The surface this binder covers is a patchwork of helix, strand and loop, with nonpolar side chains lying among polar and charged ones. It belongs to an HTH LytTR-type domain-containing protein from Eubacteriales, and the binder is a nanobody, numbered sequentially along its chain. All structures and changes in binding described here are predictions, not measurements.

Target sequence: MTQTSISRRKNTVFFRKDGRIILLDIHDIIYIEHHSRTIFLHTVRGVFLIPYMTLCAIHERLGNDFLCQCHKSYLVNPIYVEQFIRSRNVIILKNYFGNVSVGRHYRKSFLENMHYN

Starting nanobody: QVQLAETGGGLVQPGGARTLSCAASESIESMLLVGWYRQAPGKPRELVAEIYGSGYLRYGDSLKGRFTISRDNAANTVNLQMNNLAPEDTALYYCNAFVSVGGKFYLYWGQGTQVTVSS

The two are predicted to dock like this:
Amino acid sequence: MTQTSISRRKNTVFFRKDGRIILLDIHDIIYIEHHSRTIFLHTVRGVFLIPYMTLCAIHERLGNDFLCQCHKSYLVNPIYVEQFIRSRNVIILKNYFGNVSVGRHYRKSFLENMHYN
Amino acid sequence: QVQLAETGGGLVQPGGARTLSCAASESIESMLLVGWYRQAPGKPRELVAEIYGSGYLRYGDSLKGRFTISRDNAANTVNLQMNNLAPEDTALYYCNAFVSVGGKFYLYWGQGTQVTVSS
């Protein structure tokens, strides 16, 4: 039986699986995806899975100072956003890390949280 | 408001070296990401190097071996050491910084410093 948990202290994220601890930095987290009752933590070091956790719960645990919700199922780290394609409601991520959808109901708040001066 | 000021540009001989410095009006330790970019006339702006708040470094594809980015917390600067400069490195060099305040995210740019490598 797999025991998996995640917590944060300052900029360090503690990912615990079966008695082992992996230290991640918040700046290595690219985006977080929720589907099938599982959190998929997409990082520069790979994908880490957390079963039976909601998007809301992980957002509260990790904080809102580096993650922005852009979809009911996605949180994105804005430092990895390369481009937003308005006609498709899609975020293109840096360095071929993929694409993340922007939900219709999240588009306005997501854009209002992003300030390019 | 974060203000960024680049210094260290100028005229350089081929094969020469130069260090650019990006001074910030706020603590760079609190920034999510600080980067150096360059733009030559008629070309798109391109990434040179960036340093994440964690200390993780990323370099543009062709620049990794010649350029080094580093953070000086005491001086509150992010520095770009450039070695073995060639005429194709001639460009306006900009720094930028990404910060979070109250759940909102801000990207600031400096005005740039010119590096010119004589042909």

Each variant is compared with the reference, the best design so far. Mutations are always in the nanobody.

True or false: E50R with F98L changes binding very little. False; predicted binding deteriorates. In CDR2, E50 forms a salt bridge with target K94, whereas arginine pairs with target E82 but brings like charge near K94. In CDR3, leucine keeps F98's contacts with target I79 and Y116 but misses P78. Either change could be responsible.

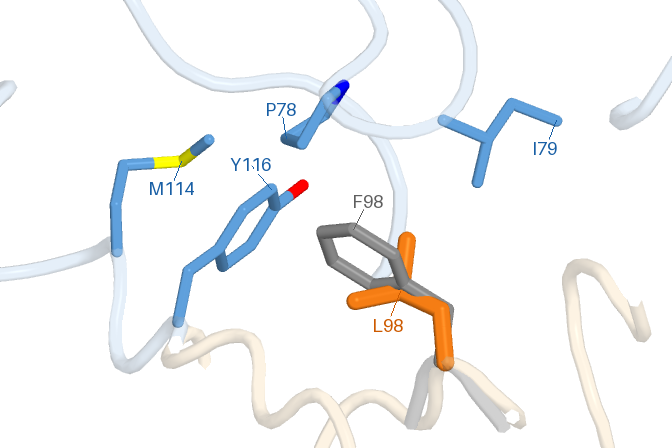
F98L beside target P78, I79 and Y116, with the old side chain gray, the new one orange and target residues blue. In every panel, a dashed line is a polar contact in that particular model; only those that persist from model to model count as bonds in the text.

What do F105R and Y106S do to target engagement? It probably becomes far weaker. In CDR3, F105 lies against target D65, F66, P78 and M114, while Y106 touches target H115. The variant has no reliable placement, perhaps because charged and polar replacements cannot supply the packing of these rings.

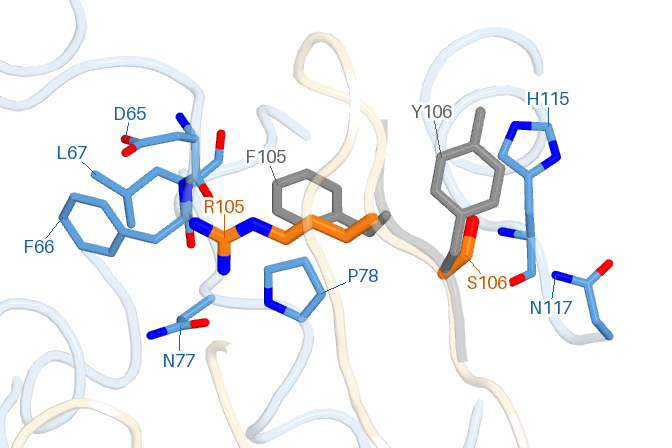
F105R and Y106S overlaid on the reference pose, near target F66, P78 and H115.

Is E50R with F105G likely to harm binding? Yes, severely, and no convincing complex emerges. Glycine strips away the side chain at 105, and arginine removes the acidic partner of target K94. Since the earlier E50R variant still docked, the missing ring is the stronger suspect.

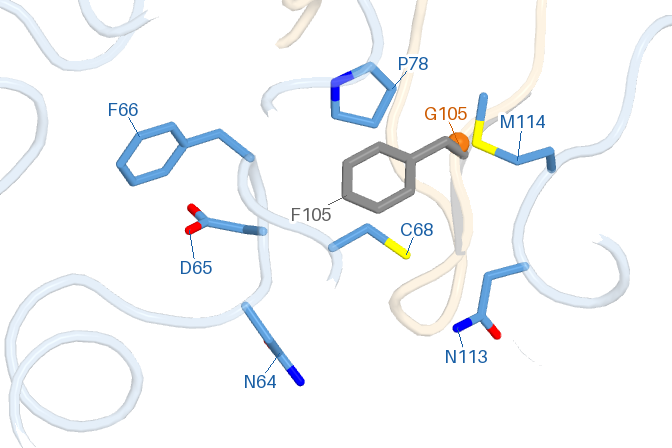
F105G overlaid on the reference pose, near target F66, P78 and M114.

In which direction do S54G and F105I push binding? Sharply downward, by prediction, leaving the pose uncertain. In the reference, CDR2's S54 touches target D25 and H27. Isoleucine keeps position 105 hydrophobic, so flat aromatic shape may matter there, although S54G could share the blame.

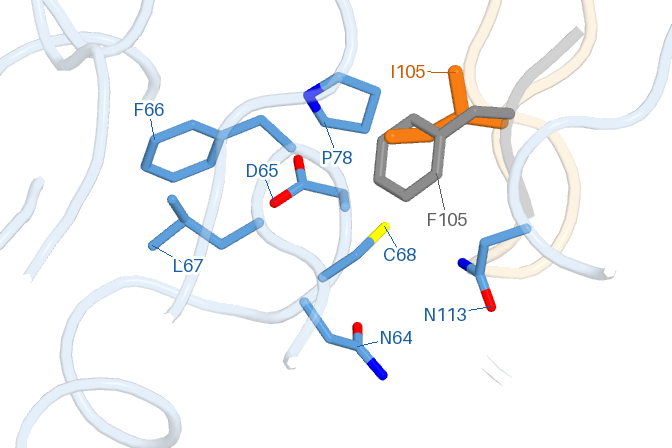
F105I beside target F66, L67 and P78.

True or false: G53K with L107M leaves binding about the same. False; modelled binding declines. Lysine in CDR2 rests on target H27, which glycine only grazed, but neighbouring S54 loses its hold on H27. In CDR3, methionine keeps L107's contact with target Y116 and backbone hydrogen bond to H115, but loses the one to N117. Either loss may contribute.

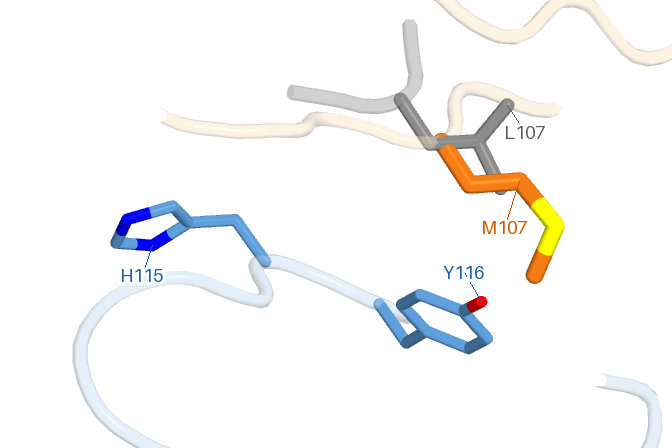
L107M beside target H115 and Y116.

What follows for engagement from L32S and F98T? It probably weakens. In CDR1, L32 meets target H27 and I79, while serine merely brushes H27. Threonine at 98 reaches only target I79, and E50's salt bridge disappears. The smaller side chains plausibly leave the nonpolar surface poorly covered.

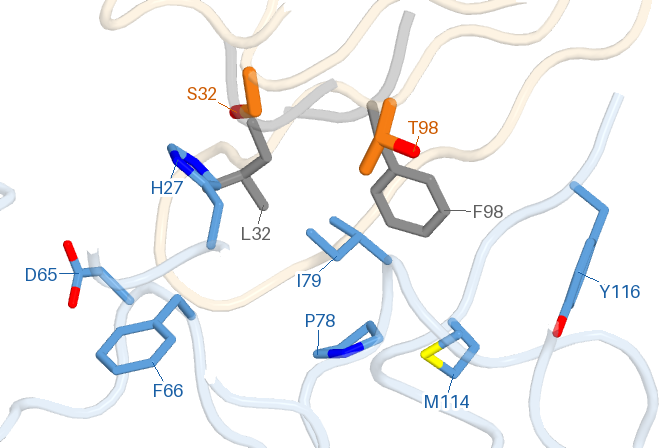
L32S and F98T near target H27, P78, I79 and Y116.

Are F98R and F105P likely to be harmful? Yes, very, with no dependable docking. Arginine would put charge against target P78 and I79. Proline lacks both the aromatic ring and the amide hydrogen of F105, whose backbone hydrogen-bonds to target N113 and H115. Their effects cannot be separated.

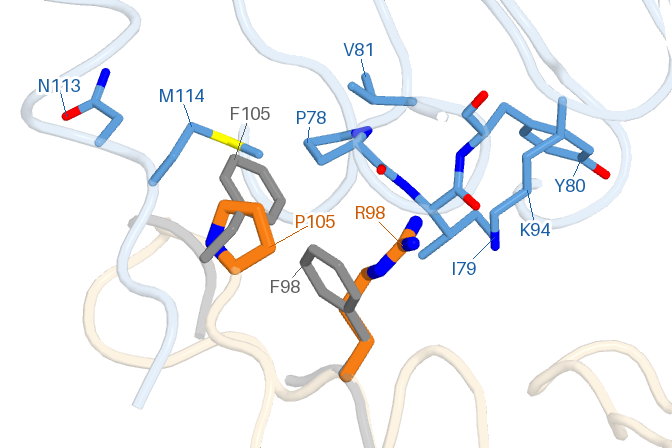
F98R and F105P overlaid on the reference pose, near target P78, I79 and M114.

Which way does F98M push binding? Upward, the prediction says, and this variant becomes the reference. Methionine keeps the contacts with target P78, I79 and Y116, where leucine and threonine missed P78. Its long, flexible chain may fit better than a rigid ring. Nanobody R58 also trades a hydrogen bond to target N95 for a salt bridge with E82.

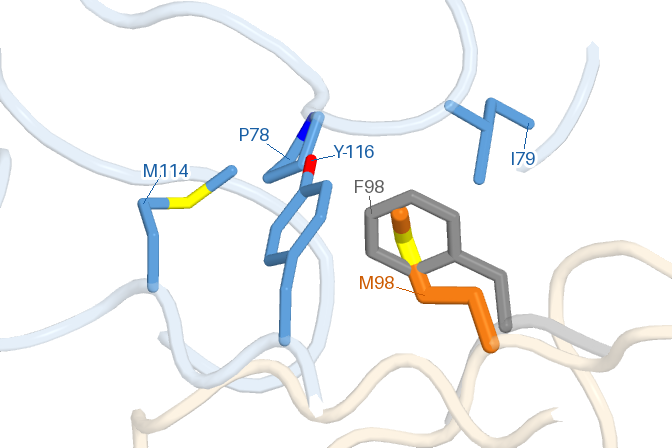
F98M beside target P78, I79 and Y116.

True or false: L32N makes little difference to binding. True, as computed, so the reference stays. Asparagine keeps leucine's contact with target I79, adds H27 and hydrogen-bonds to the backbone of D65. Meanwhile F105 loses touch with target L67 and C68, which it reaches in this reference, so gains and losses may cancel.

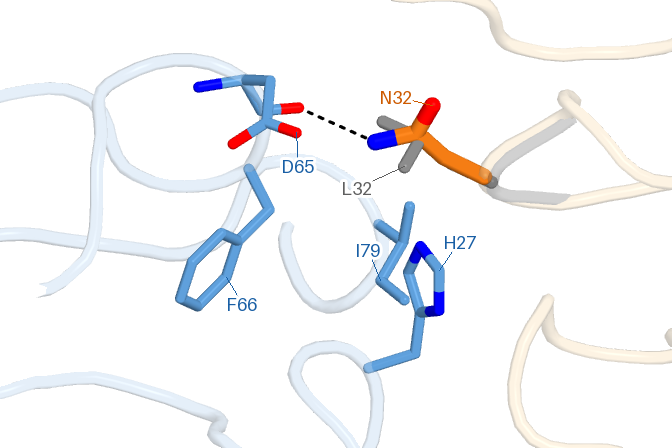
L32N beside target H27, D65 and I79.

How do Y52F and S100D affect engagement? It is probably far weaker, and the placement becomes unreliable. In CDR2, Y52 sits against target I79 and Y80, and phenylalanine retains its ring. In CDR3, S100 hydrogen-bonds to the backbone of target D65. Aspartate cannot normally donate such a bond and would face another acid, making it the likelier cause.

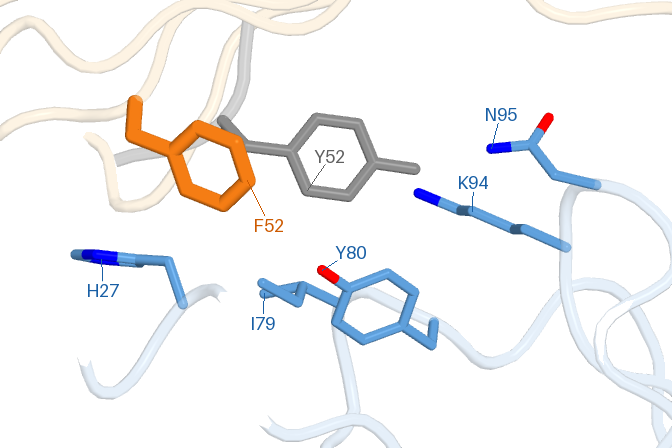
Y52F beside target I79 and Y80.

Is G102R with F105W likely to hurt binding? Yes, it is likely harmful, though the complex still forms in the model. Tryptophan keeps F105's backbone bonds and most of its packing, but loses target D65, as does nanobody S100. Arginine finds no lasting partner where CDR3's G102 skimmed target N64. An aromatic ring seems to preserve docking, but either mutation could explain the decline.

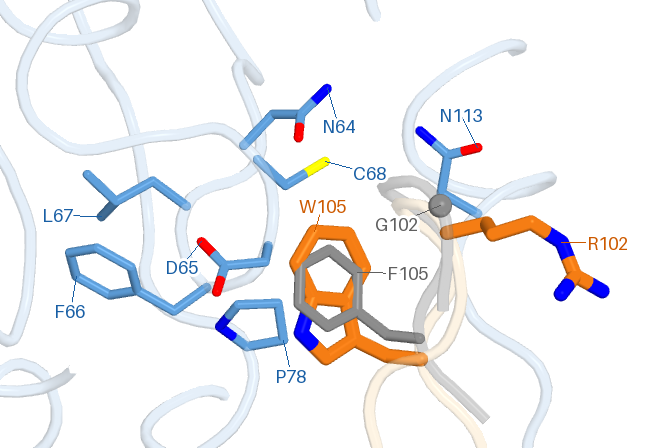
G102R and F105W near target N64, F66 and P78.

In which direction do Y52F and G102D move binding? Upward, by prediction, and both mutations enter the reference. Phenylalanine still lies against target I79 and Y80, and aspartate only skims target N64, as glycine did. These contacts do not explain the gain or assign credit. Tolerance of F52 does strengthen the case against S100D.

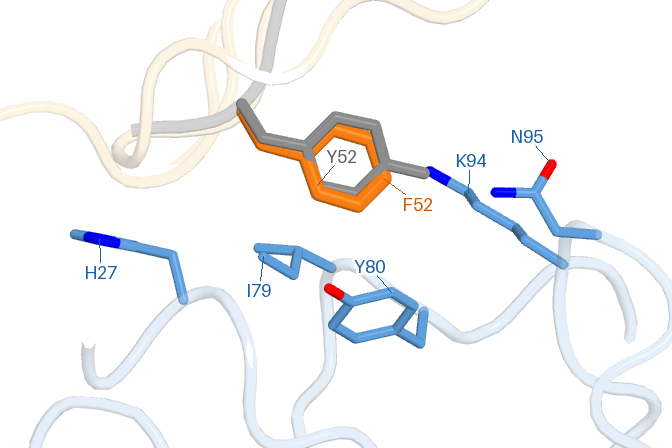
Y52F beside target I79, Y80 and K94.

True or false: F52Y with F105K hardly alters binding. False; predicted binding deteriorates greatly, without a trustworthy pose. Tyrosine at 52 docked in earlier designs, so suspicion falls on lysine, which would bring charge to the largely nonpolar site around target F66, L67, P78 and M114.

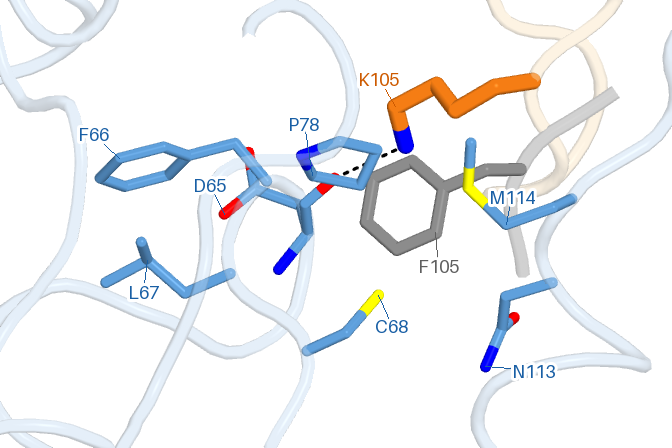
F105K beside target F66, L67, P78 and M114.

What is the consequence of S54Q for engagement? It probably weakens. Glutamine keeps contact with target D25 and gains a hydrogen bond to D28, but gives up serine's packing and backbone bond with H27. Nanobody Y56 also switches from target N95 to D28. A small side chain may let this loop sit closer.

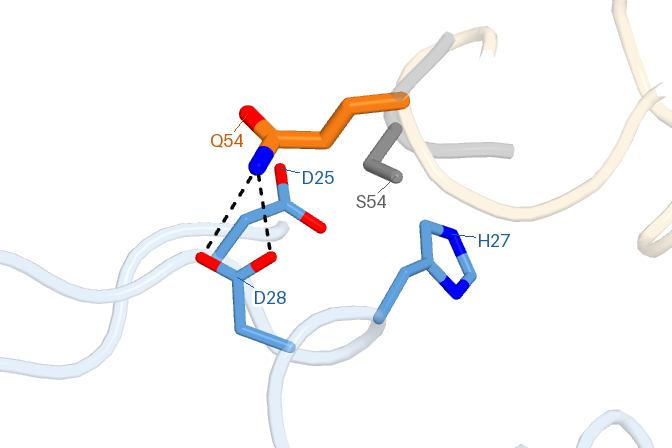
S54Q beside target D25, H27 and D28.

Are R58D and G103Y likely to damage binding? Yes, greatly. Aspartate in CDR2 hydrogen-bonds to target N95 but forfeits R58's salt bridge with E82 and packing against K94. Tyrosine in CDR3 leans on target N64, which glycine hardly reached. The charge reversal is a plausible cause, though replacing glycine could also strain the loop.

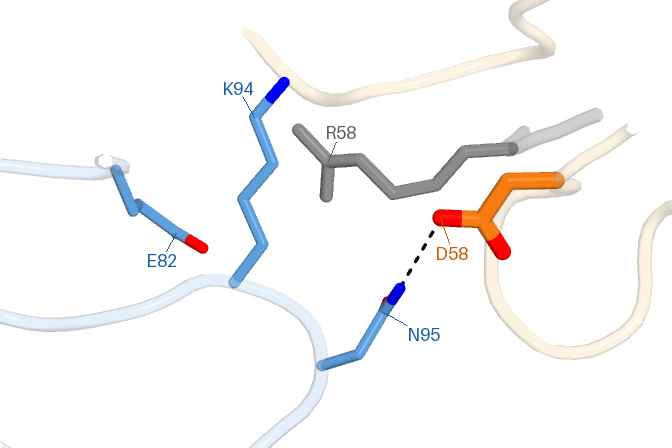
R58D beside target E82, K94 and N95.

Which way do L32N and V99T push binding? Upward, as computed, and both are kept. Asparagine trades leucine's contact with target I79 for H27 and a hydrogen bond to the D65 backbone. Neither valine nor threonine at CDR3 position 99 steadily touches the target. L32N alone was neutral in an earlier reference, so the gain may involve V99T or the intervening mutations.

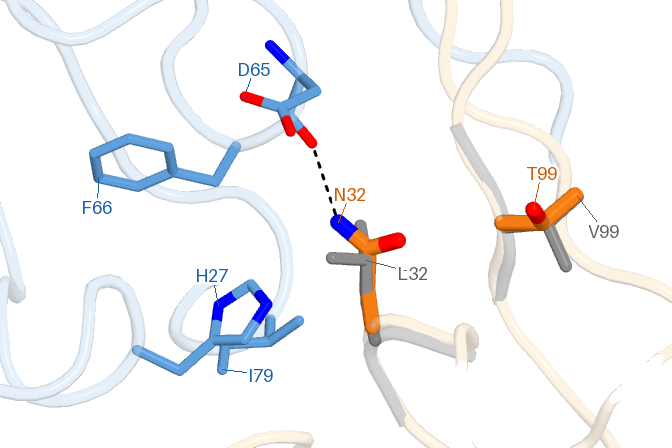
L32N and V99T near target H27, D65 and I79.

This variant is the best overall, with a confidently modelled interface and predicted binding far better than the start. It carries L32N, Y52F, F98M, V99T and G102D.

Final nanobody: QVQLAETGGGLVQPGGARTLSCAASESIESMNLVGWYRQAPGKPRELVAEIFGSGYLRYGDSLKGRFTISRDNAANTVNLQMNNLAPEDTALYYCNAMTSVDGKFYLYWGQGTQVTVSS

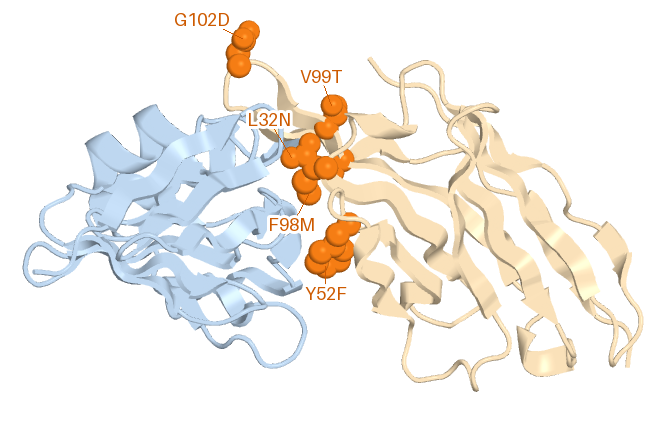
The final complex, with the target pale blue, the nanobody pale orange and side chains that differ from the start as orange spheres.

The predictions favor a nanobody that covers the target's nonpolar surface with F105 against F66, L67, P78 and M114, M98 against P78 and Y116, and L33 and F52 against I79. The backbones of F105 and L107 add hydrogen bonds to target H115. Around this core, they favor small S54 beside target H27, hydrogen bonds from N32 and S100 to the target's D65 backbone, acidic E50 opposite target K94, and basic R58 opposite target E82. D102 and T99 accompany gains without a clear contact role.

The predictions argue against losing the aromatic ring at nanobody position 105, placing a short or charged side chain at 98, an acid at 100 or glutamine at 54, and reversing the charge at 50 or 58. Apart from S54Q, these warnings rest on paired mutations and remain inferences.